Substitutions in an antibody Fv against a Bacillus coahuilensis DUF1659 protein

Target, the DUF1659 domain-containing protein from Bacillus coahuilensis: MAQVNLKESKLRLEYGGEINEKGVQKIIAKTYGNIRLNASADDLHVVAQAIASLSSRPLLNVEKSDNFDIL

Starting Fv, numbered sequentially along each chain: VH: EVQLLESGGGLVQPGGSLRLSCAASGFTFSKSVMSWVRQAPGKGLEWVSAIFGIVGLTYYADSVKGRFTISRDNSKNTLYLQMNSLRAEDTAVYYCAKFRVNEHYWGQGTLVTVSS VL: DIQMTQSPSSLSASVGDRVTITCRASQSISYSLNWYQQKPGKAPKLLIYAASRLASGVPSRFSGSGSGTDFTLTISSLQPEDFATYYCQQSDGGPPLTFGQGTKVEIK

A model of the two together, with the target as the first chain:
Amino acid sequence: MAQVNLKESKLRLEYGGEINEKGVQKIIAKTYGNIRLNASADDLHVVAQAIASLSSRPLLNVEKSDNFDIL
Amino acid sequence: EVQLLESGGGLVQPGGSLRLSCAASGFTFSKSVMSWVRQAPGKGLEWVSAIFGIVGLTYYADSVKGRFTISRDNSKNTLYLQMNSLRAEDTAVYYCAKFRVNEHYWGQGTLVTVSS
Amino acid sequence: DIQMTQSPSSLSASVGDRVTITCRASQSISYSLNWYQQKPGKAPKLLIYAASRLASGVPSRFSGSGSGTDFTLTISSLQPEDFATYYCQQSDGGPPLTFGQGTKVEIK
């Protein structure tokens, strides 16, 4: 039977960028690796807000990305 | 009020190791993003490392990756920088810093000299 | 990483002069630009944040302008205490935070 093993977790912050010639807002993403594998959503939200407080761009979205090995 | 106090600087030979400490007070340390910034004599400022305490996230400038380790002890409100495999170009004043968009807090700095 | 290029690297000026320092980012950083003043043996002091906003306790002779990639720090009438080195620093999107090379303002 195959096993699914959490390999790494990443935190992705999506910011609002410049508006292009067609009026579409660019999304500017920053991804930070090496998150503690059992970090709670509340903790990730606090960290994302702390990082975003350094930027003048609006924070539009925060994502957690998990990567797994299937053995 | 926010206070940051660095310690642990000194003279060390190339290839040696040194551990810097930064005692912090006046804010919720465990939820803060903390940084190390260095300045070589007569040179500009270089952002070295950051730690995002709650989730164990760390970042390093390319110049120090694999040699420096940032860490924290939330029970002691203390930030650390473990510096290994030191080189002459690591000679600098090292500042502990906490950055917010409109408020930036710096320690007084601690000098690290890497010399034969 | 976002590269920050300051100009000039140094300048000589007299008390009362208008001084202008520029900073260029390698890509748009919106308004996420800070200006610092540093005197020898001291930690940097925040002057301007968000490109144009004066930090607490900073005299009004300091001003900042610009957005995107091109930014300017202006000292409208240089005072004796303003002889120092000035750095720009970007904080767009969070770490890494990068600094300009610095501009040394010296007595003429």
């Amino acid at each position: 039977m195959a096993q699914v093993n959490l390999k790494e977790s990443k935190l992705r912050l999506e910011y609002g960028g410049e508006i292009n010639e067609k009026g579409v807002q660019k999304i500017i993403a920053k991804t930070y690796g090496n998150i503690r594998l059992n970090a709670s959503a509340d903790d990730l939200h606090v960290v994302a807000q702390a990082i975003a407080s350094l930027s003048s761009r609006p924070l539009l979205n925060v994502e957690k990305s998990d990567n797994f090995d299937i053995l | 009020e926010v206070q940051l106090l660095e310690s642990g600087g000194g003279l060390v030979q190339p290839g040696g190791s040194l551990r810097l400490s930064c005692a912090a007070s006046g804010f919720t340390f465990s939820k803060s993003v903390m940084s190390w910034v260095r300045q070589a004599p007569g040179k500009g400022l270089e952002w070295v490392s950051a730690i995002f305490g709650i989730v164990g996230l760390t970042y390093y400038a390319d110049s120090v990756k694999g040699r420096f380790t940032i860490s924290r002890d939330n029970s002691k409100n203390t930030l650390y920088l473990q510096m290994n495999s030191l080189r002459a170009e690591d000679t600098a004043v090292y500042y502990c810093a906490k950055f917010r968009v409109n408020e930036h807090y710096w320690g007084q700095g601690t000098l690290v000299t890497v010399s034969s | 990483d976002i590269q920050m290029t300051q100009s000039p690297s140094s300048l000589s000026a007299s008390v009362g002069d208008r001084v202008t320092i520029t900073c260029r980012a390698s890509q748009s950083i919106s308004y996420s630009l800070n200006w610092y003043q540093q005197k020898p043996g001291k930690a940097p002091k925040l002057l301007i944040y968000a490109a144009s906003r004066l930090a607490s306790g900073v005299p009004s002779r300091f001003s900042g302008s610009g957005s995107g990639t091109d930014f300017t720090l202006t000292i409208s009438s240089l005072q004796p205490e303003d002889f120092a080195t000035y750095y720009c620093q970007q904080s767009d999107g969070g770490p890494p935070l990068t600094f300009g090379q610095g501009t040394k303002v010296e007595i003429k």

All the structures and binding effects described here were computed, and none was measured.

Round 1. Light-chain Ser28→Tyr and Asp92→Ala were made together. Ser28, in CDR-L1, had hydrogen-bonded to target Glu18 and, through its backbone, to target Arg57. Asp92, in CDR-L3, had hydrogen-bonded to target Ser55 and lain against Arg57 in a salt bridge. The variant was predicted to be a far weaker binder than the baseline, at this point the starting design. It could not be placed reliably on the target. Losing the charge pair was a plausible cause, but the bulky tyrosine could also have contributed.

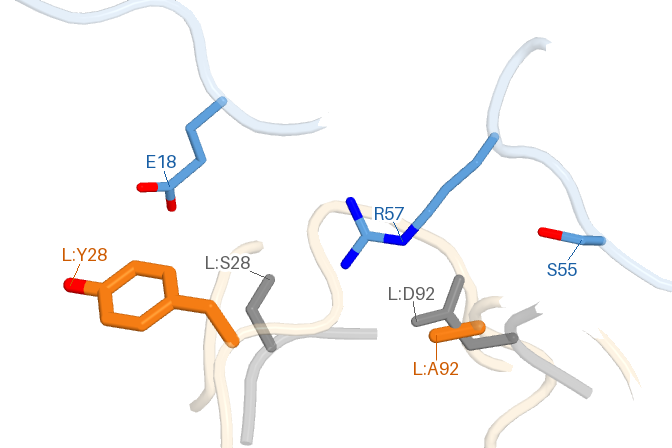
Light-chain Asp92→Ala and Ser28→Tyr with target Glu18, Ser55 and Arg57; old side chains are gray, new ones orange and target residues blue. These views use one predicted model apiece and draw its polar contacts as dashes; only those that persist from model to model count as bonds in the text.

Round 2. The binder was altered by heavy-chain Val55→Ile and light-chain Asp92→Tyr, the latter again replacing the partner of target Arg57. Val55, in CDR-H2, had made a main-chain hydrogen bond with target Arg36 and nestled among Ala39, Asp43, Leu44 and Val47. The predicted grip loosened, and the baseline stood. Again no trustworthy pose emerged. Isoleucine may have crowded the valine's niche, but the missing carboxylate could have been enough by itself.

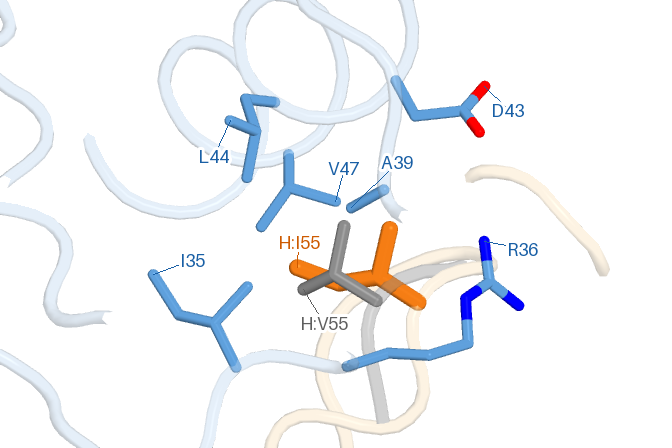
Heavy-chain Val55→Ile with target Ile35, Arg36, Ala39, Asp43, Leu44 and Val47.

Round 3. Heavy-chain Lys31→Asn was paired with light-chain Gly94→Tyr. Lys31, in CDR-H1, had rested on target Val46, and the backbone of Gly94, in CDR-L3, had hydrogen-bonded to target Lys30. According to the prediction, the variant bound about as well as the baseline, which was retained. Asn31 still touched Val46, while Tyr94 traded the Lys30 bond for contact with target Leu54. Heavy-chain Tyr59 reached target Tyr32, but heavy-chain Phe52 left target Val47, and light-chain Gly93 lost its bonds to target Tyr15 and Tyr32. Gains and losses may have cancelled.

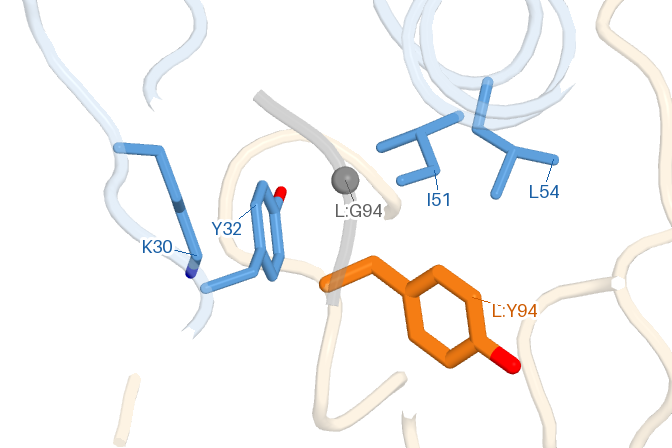
Light-chain Gly94→Tyr with target Lys30, Tyr32, Ile51 and Leu54.

Round 4. Light-chain Tyr31→His came with light-chain Leu97→Ile. Tyr31, in CDR-L1, had used its backbone to hydrogen-bond to target Ser56, and Leu97, in CDR-L3, had only grazed target Leu54. The variant was essentially no different from the baseline in predicted binding and was not kept. His31 just brushed Ser56, and Ile97 made no persistent contact. Light-chain Ser30 lost its bond to Ser56, and heavy-chain Phe52 its contact with target Val47. Neither replaced side chain appeared to have been doing much.

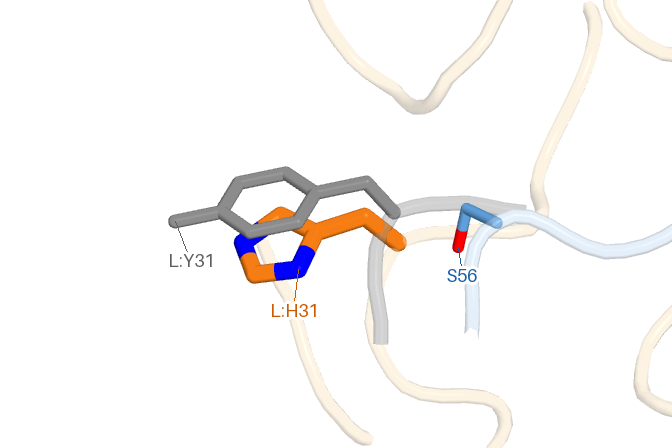
Light-chain Tyr31→His beside target Ser56.

Round 5. The only substitution was heavy-chain Val101→Gly, in CDR-H3, where the valine had formed a main-chain hydrogen bond with target Ser53 near the end of a helix. The modelled grip tightened, and this variant became the baseline. Gly101 still bonded to Ser53 through its backbone, while light-chain Pro95 lost contact with target Leu54. The contacts did not explain the gain. Glycine can adopt backbone angles that a β-branched residue resists, so it may have let the loop make that bond with less strain.

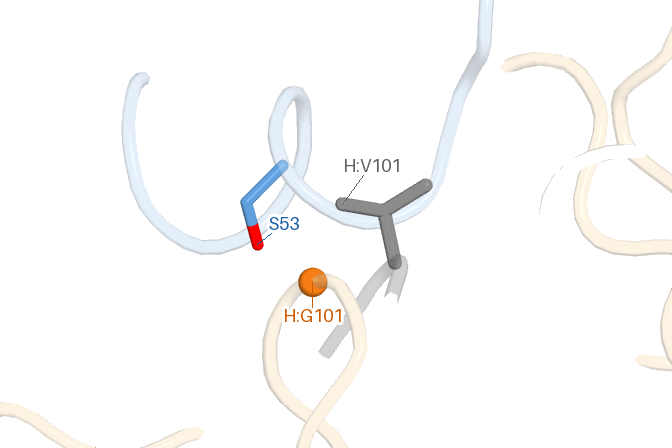
Heavy-chain Val101→Gly beside target Ser53.

Round 6. Heavy-chain Leu57→Phe changed a CDR-H2 residue that had lain across Tyr32 and Gly33 in a target strand. The prediction had the variant binding much like the baseline, so leucine stayed. The ring kept those contacts and extended to target Ile35, while heavy-chain Val33 lost touch with target Ala50. There was evidently room for a larger side chain, but no net reward.

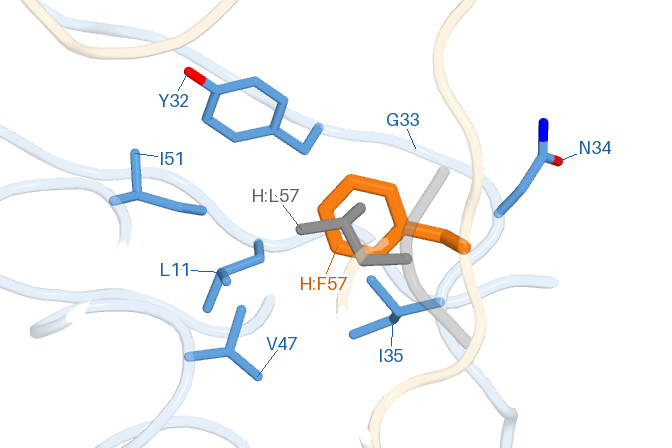
Heavy-chain Leu57→Phe with target Leu11, Tyr32, Gly33, Asn34, Ile35, Val47 and Ile51.

Round 7. Heavy-chain Leu57→Thr put a smaller, more polar residue over the same target Tyr32 and Gly33. This variant was a binder of about the same predicted strength as the baseline, which remained in place. Thr57 touched only Tyr32, and heavy-chain Val33 again left target Ala50. Since leucine, phenylalanine and threonine all served, close complementarity here seemed to matter little.

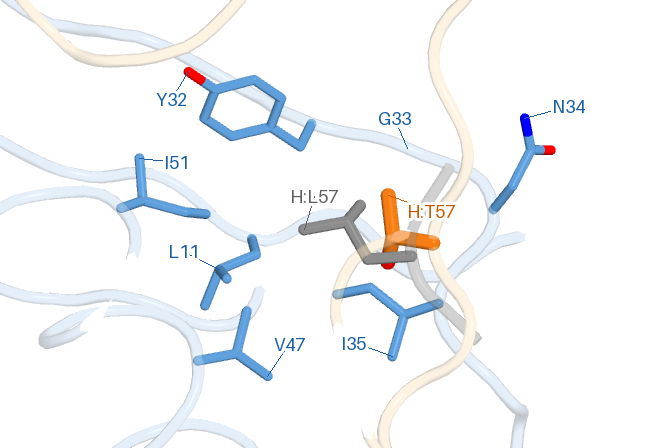
Heavy-chain Leu57→Thr with target Leu11, Tyr32, Gly33, Asn34, Ile35, Val47 and Ile51.

Round 8. Light-chain Tyr31→His was now made alone. In this baseline the tyrosine had leaned on target Ser56 as well as bonding to it through the backbone. The computed grip stayed about as it was, and the substitution was dropped. His31 kept the hydrogen bond and gave up the packing. As in round 4, the tyrosine ring appeared dispensable.

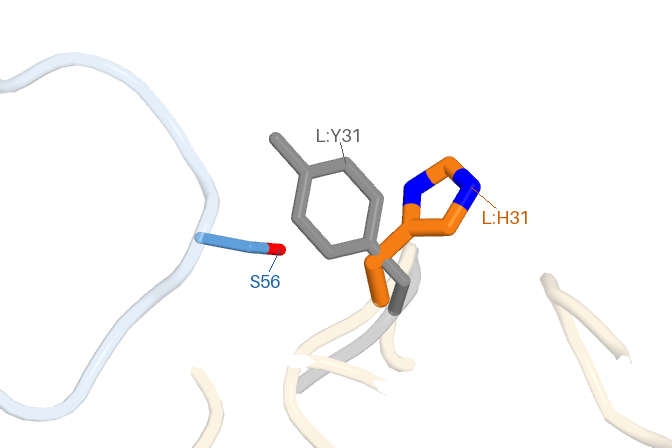
Light-chain Tyr31→His next to target Ser56.

Round 9. Light-chain Gly94→Phe replaced the glycine whose backbone had bonded to target Lys30. According to the prediction, the variant bound better than the baseline, and it was carried forward. Phe94 lay against target Leu54, and its backbone bonded to target Tyr32 instead. On the heavy chain, Ile54, Val55 and Leu57 gained contact with target Val47, Ile35 and Asn34 respectively, while Lys31, Val33 and Val55 lost target Val46, Ala50 and Ala39. Covering a leucine with a nonpolar ring probably helped. Tyrosine had also reached Leu54 in round 3 without net benefit, but its hydroxyl, the accompanying substitution or the earlier baseline could each have made the difference.

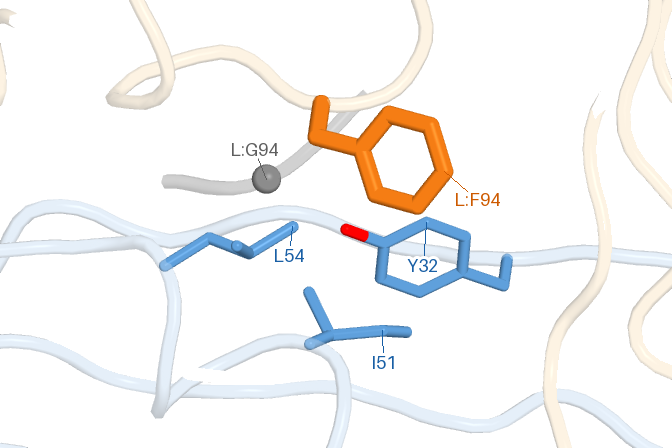
Light-chain Gly94→Phe with target Tyr32, Ile51 and Leu54.

Round 10. Heavy-chain Ile54→Leu was combined with light-chain Asp92→Tyr. Ile54, in CDR-H2, had bonded through its backbone to target Arg36 and touched Asp43 and Val47 on the helix, while Asp92 had still engaged target Ser55 and Arg57. The variant was a much weaker predicted binder than the baseline and was discarded. Leu54 kept Arg36 and Asp43 but lost Val47. Tyr92 lay against Arg57 with neither the salt bridge nor the Ser55 bond, although light-chain Ser32 picked up Ser55. Heavy-chain Phe52 also left target Tyr32, and light-chain Ser28 lost Arg57. Suspicion fell on the missing charge, though the pair could not be separated.

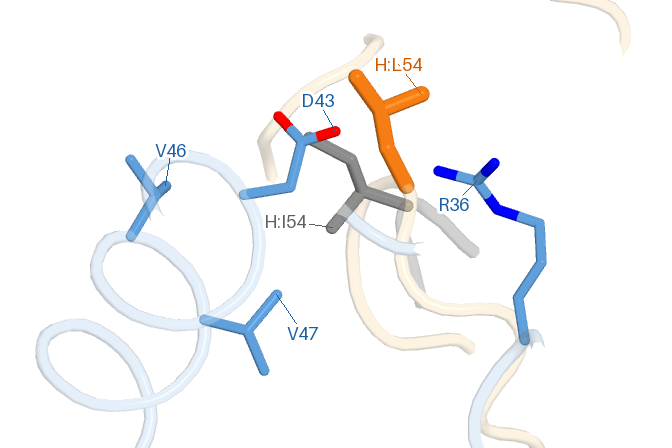
Heavy-chain Ile54→Leu with target Arg36, Asp43, Val46 and Val47.

Round 11. Heavy-chain Ile54→Gly removed the side chain that had touched target Asp43 and Val47. The modelled grip was roughly unchanged, so the baseline held. Gly54 preserved the backbone bond to target Arg36. Heavy-chain Lys31 formed a salt bridge with Asp43 and heavy-chain Val55 regained target Ala39, while heavy-chain contacts with target Tyr32, Asn34 and Ile35 were lost. The isoleucine's packing thus seemed replaceable.

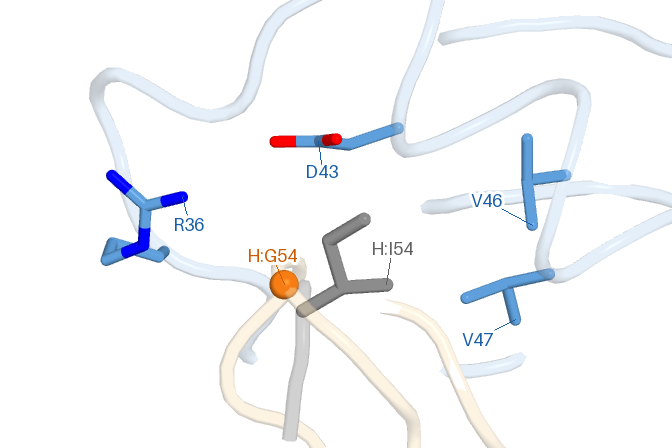
Heavy-chain Ile54→Gly with target Arg36, Asp43, Val46 and Val47.

Round 12. Heavy-chain Phe52→Ile was made with light-chain Ser32→Asp. Phe52, in CDR-H2, had sat against target Tyr32, Val47 and Ile51, and Ser32, in CDR-L1, had hydrogen-bonded to both the side chain and backbone of target Ser56. The prediction had this variant binding worse than the baseline, and neither change was kept. Ile52 retained Val47 and Ile51 but not Tyr32. Asp32 bonded to target Ser55 and Ser56 but no longer used its own backbone. Light-chain Asp92 gained a salt bridge to target Lys30, whereas heavy-chain Tyr59 and Phe99 lost target Tyr32 and Leu54. Either substitution could have been responsible.

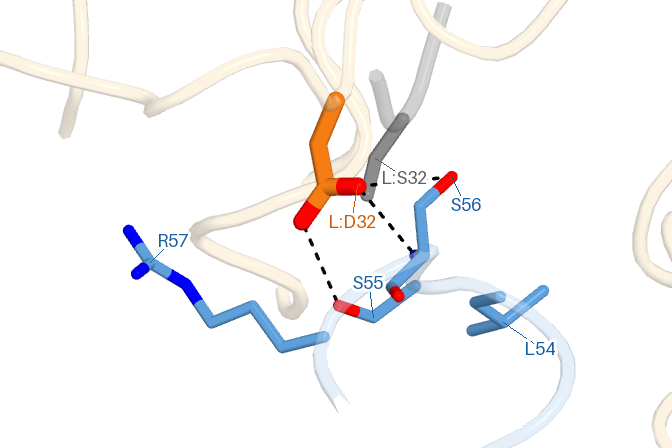
Light-chain Ser32→Asp with target Leu54, Ser55, Ser56 and Arg57.

Round 13. Light-chain Ser32→Asp was then made alone, replacing the same hydrogen-bonding partner of target Ser56. The variant was predicted to be a far weaker binder than the baseline, and serine stayed. Asp32 bonded to and pressed against target Ser55 and Ser56, but its own backbone bond was again missing, and light-chain Ser28 lost its bond to target Arg57. A carboxylate is costly to strip of water, and it probably fitted this neutral site less well than a small hydroxyl. The contacts did not show why the loss had been milder alongside heavy-chain Phe52→Ile.

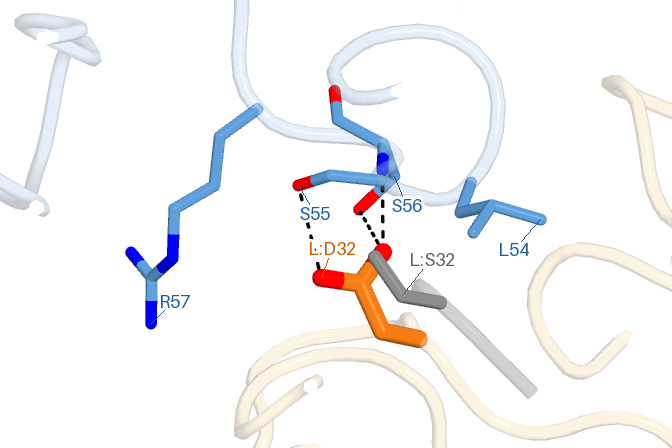
Light-chain Ser32→Asp beside the target stretch Leu54, Ser55, Ser56 and Arg57.

Round 14. The binder was altered by light-chain Asp92→Tyr alone, at the residue that had paired with target Arg57 and bonded to Ser55. Its predicted grip loosened sharply, and the baseline was kept. The complex could not be modelled with confidence. This substitution was therefore damaging by itself, consistent with rounds 1, 2 and 10, and the likeliest reading was that Arg57 needed its acidic partner.

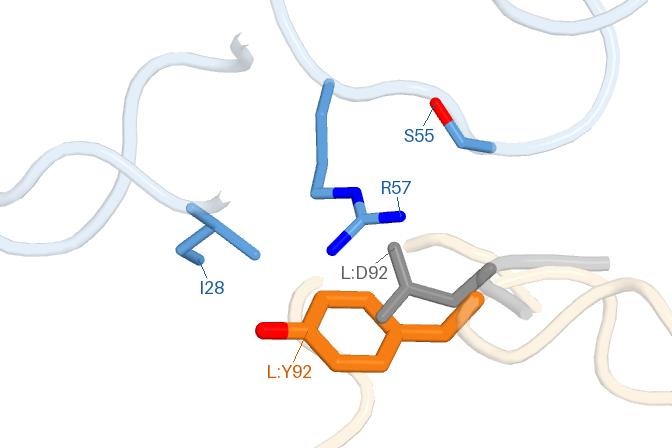
Light-chain Asp92→Tyr with target Ile28, Ser55 and Arg57.

Round 15. Heavy-chain Ile54→Asn was paired with light-chain Ser52→Lys. Ile54 had contacted target Arg36, Asp43 and Val47, whereas Ser52, in CDR-L2, had made no lasting contact. According to the prediction, the variant bound better than the baseline and replaced it. Asn54 kept only the backbone bond to Arg36, and Lys52 stayed clear of the target. Heavy-chain Val55 shifted from target Ile35 to Ala39, and heavy-chain Leu57 from target Asn34 to Gly33. A polar residue may have suited the surroundings of Arg36 and Asp43, or the lysine may have acted at a distance, but the contacts did not account for the gain and neither substitution was isolated.

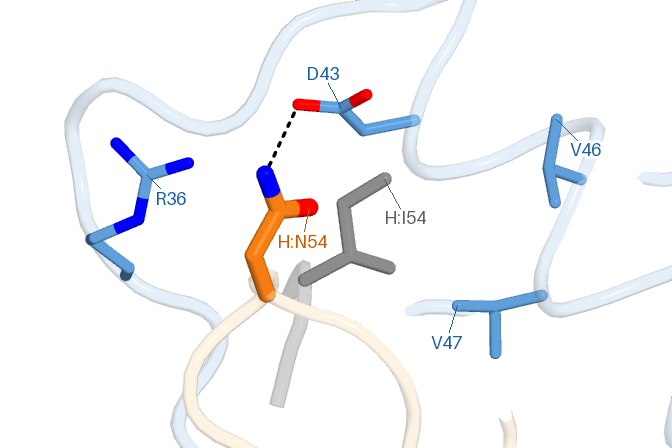
Heavy-chain Ile54→Asn with target Arg36, Asp43, Val46 and Val47.

The best design carried heavy-chain Ile54→Asn and Val101→Gly with light-chain Ser52→Lys and Gly94→Phe. It had a confidently modelled interface and was predicted to bind far better than the starting Fv.

Its sequence was: VH: EVQLLESGGGLVQPGGSLRLSCAASGFTFSKSVMSWVRQAPGKGLEWVSAIFGNVGLTYYADSVKGRFTISRDNSKNTLYLQMNSLRAEDTAVYYCAKFRGNEHYWGQGTLVTVSS VL: DIQMTQSPSSLSASVGDRVTITCRASQSISYSLNWYQQKPGKAPKLLIYAAKRLASGVPSRFSGSGSGTDFTLTISSLQPEDFATYYCQQSDGFPPLTFGQGTKVEIK

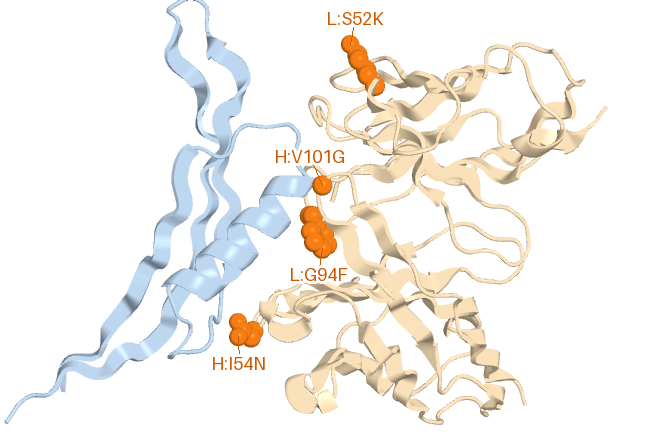
The final complex, with the target pale blue, the binder pale orange and side chains that differ from the start as orange spheres.

Overall, the predictions favored precise polar partners for the target's Ser55–Arg57 loop: an aspartate at light-chain 92 for Arg57 and a small, neutral serine at light-chain 32 for Ser56. They favored nonpolar cover for the helix, with phenylalanine at light-chain 94 on target Leu54. Heavy-chain Phe52 on target Tyr32, Val47 and Ile51, and heavy-chain Val55 beside target Leu44 and Val47, completed that cover, though neither was changed alone. Target Ser53 and Arg36 were held by the binder's backbone, with glycine preferred to valine at heavy-chain 101 and no hydrophobic side chain required at heavy-chain 54. Heavy-chain 57 and light-chain 31 tolerated the alternatives tried. The changes to avoid, on these predictions, were removing the acid at light-chain 92 and introducing one at light-chain 32.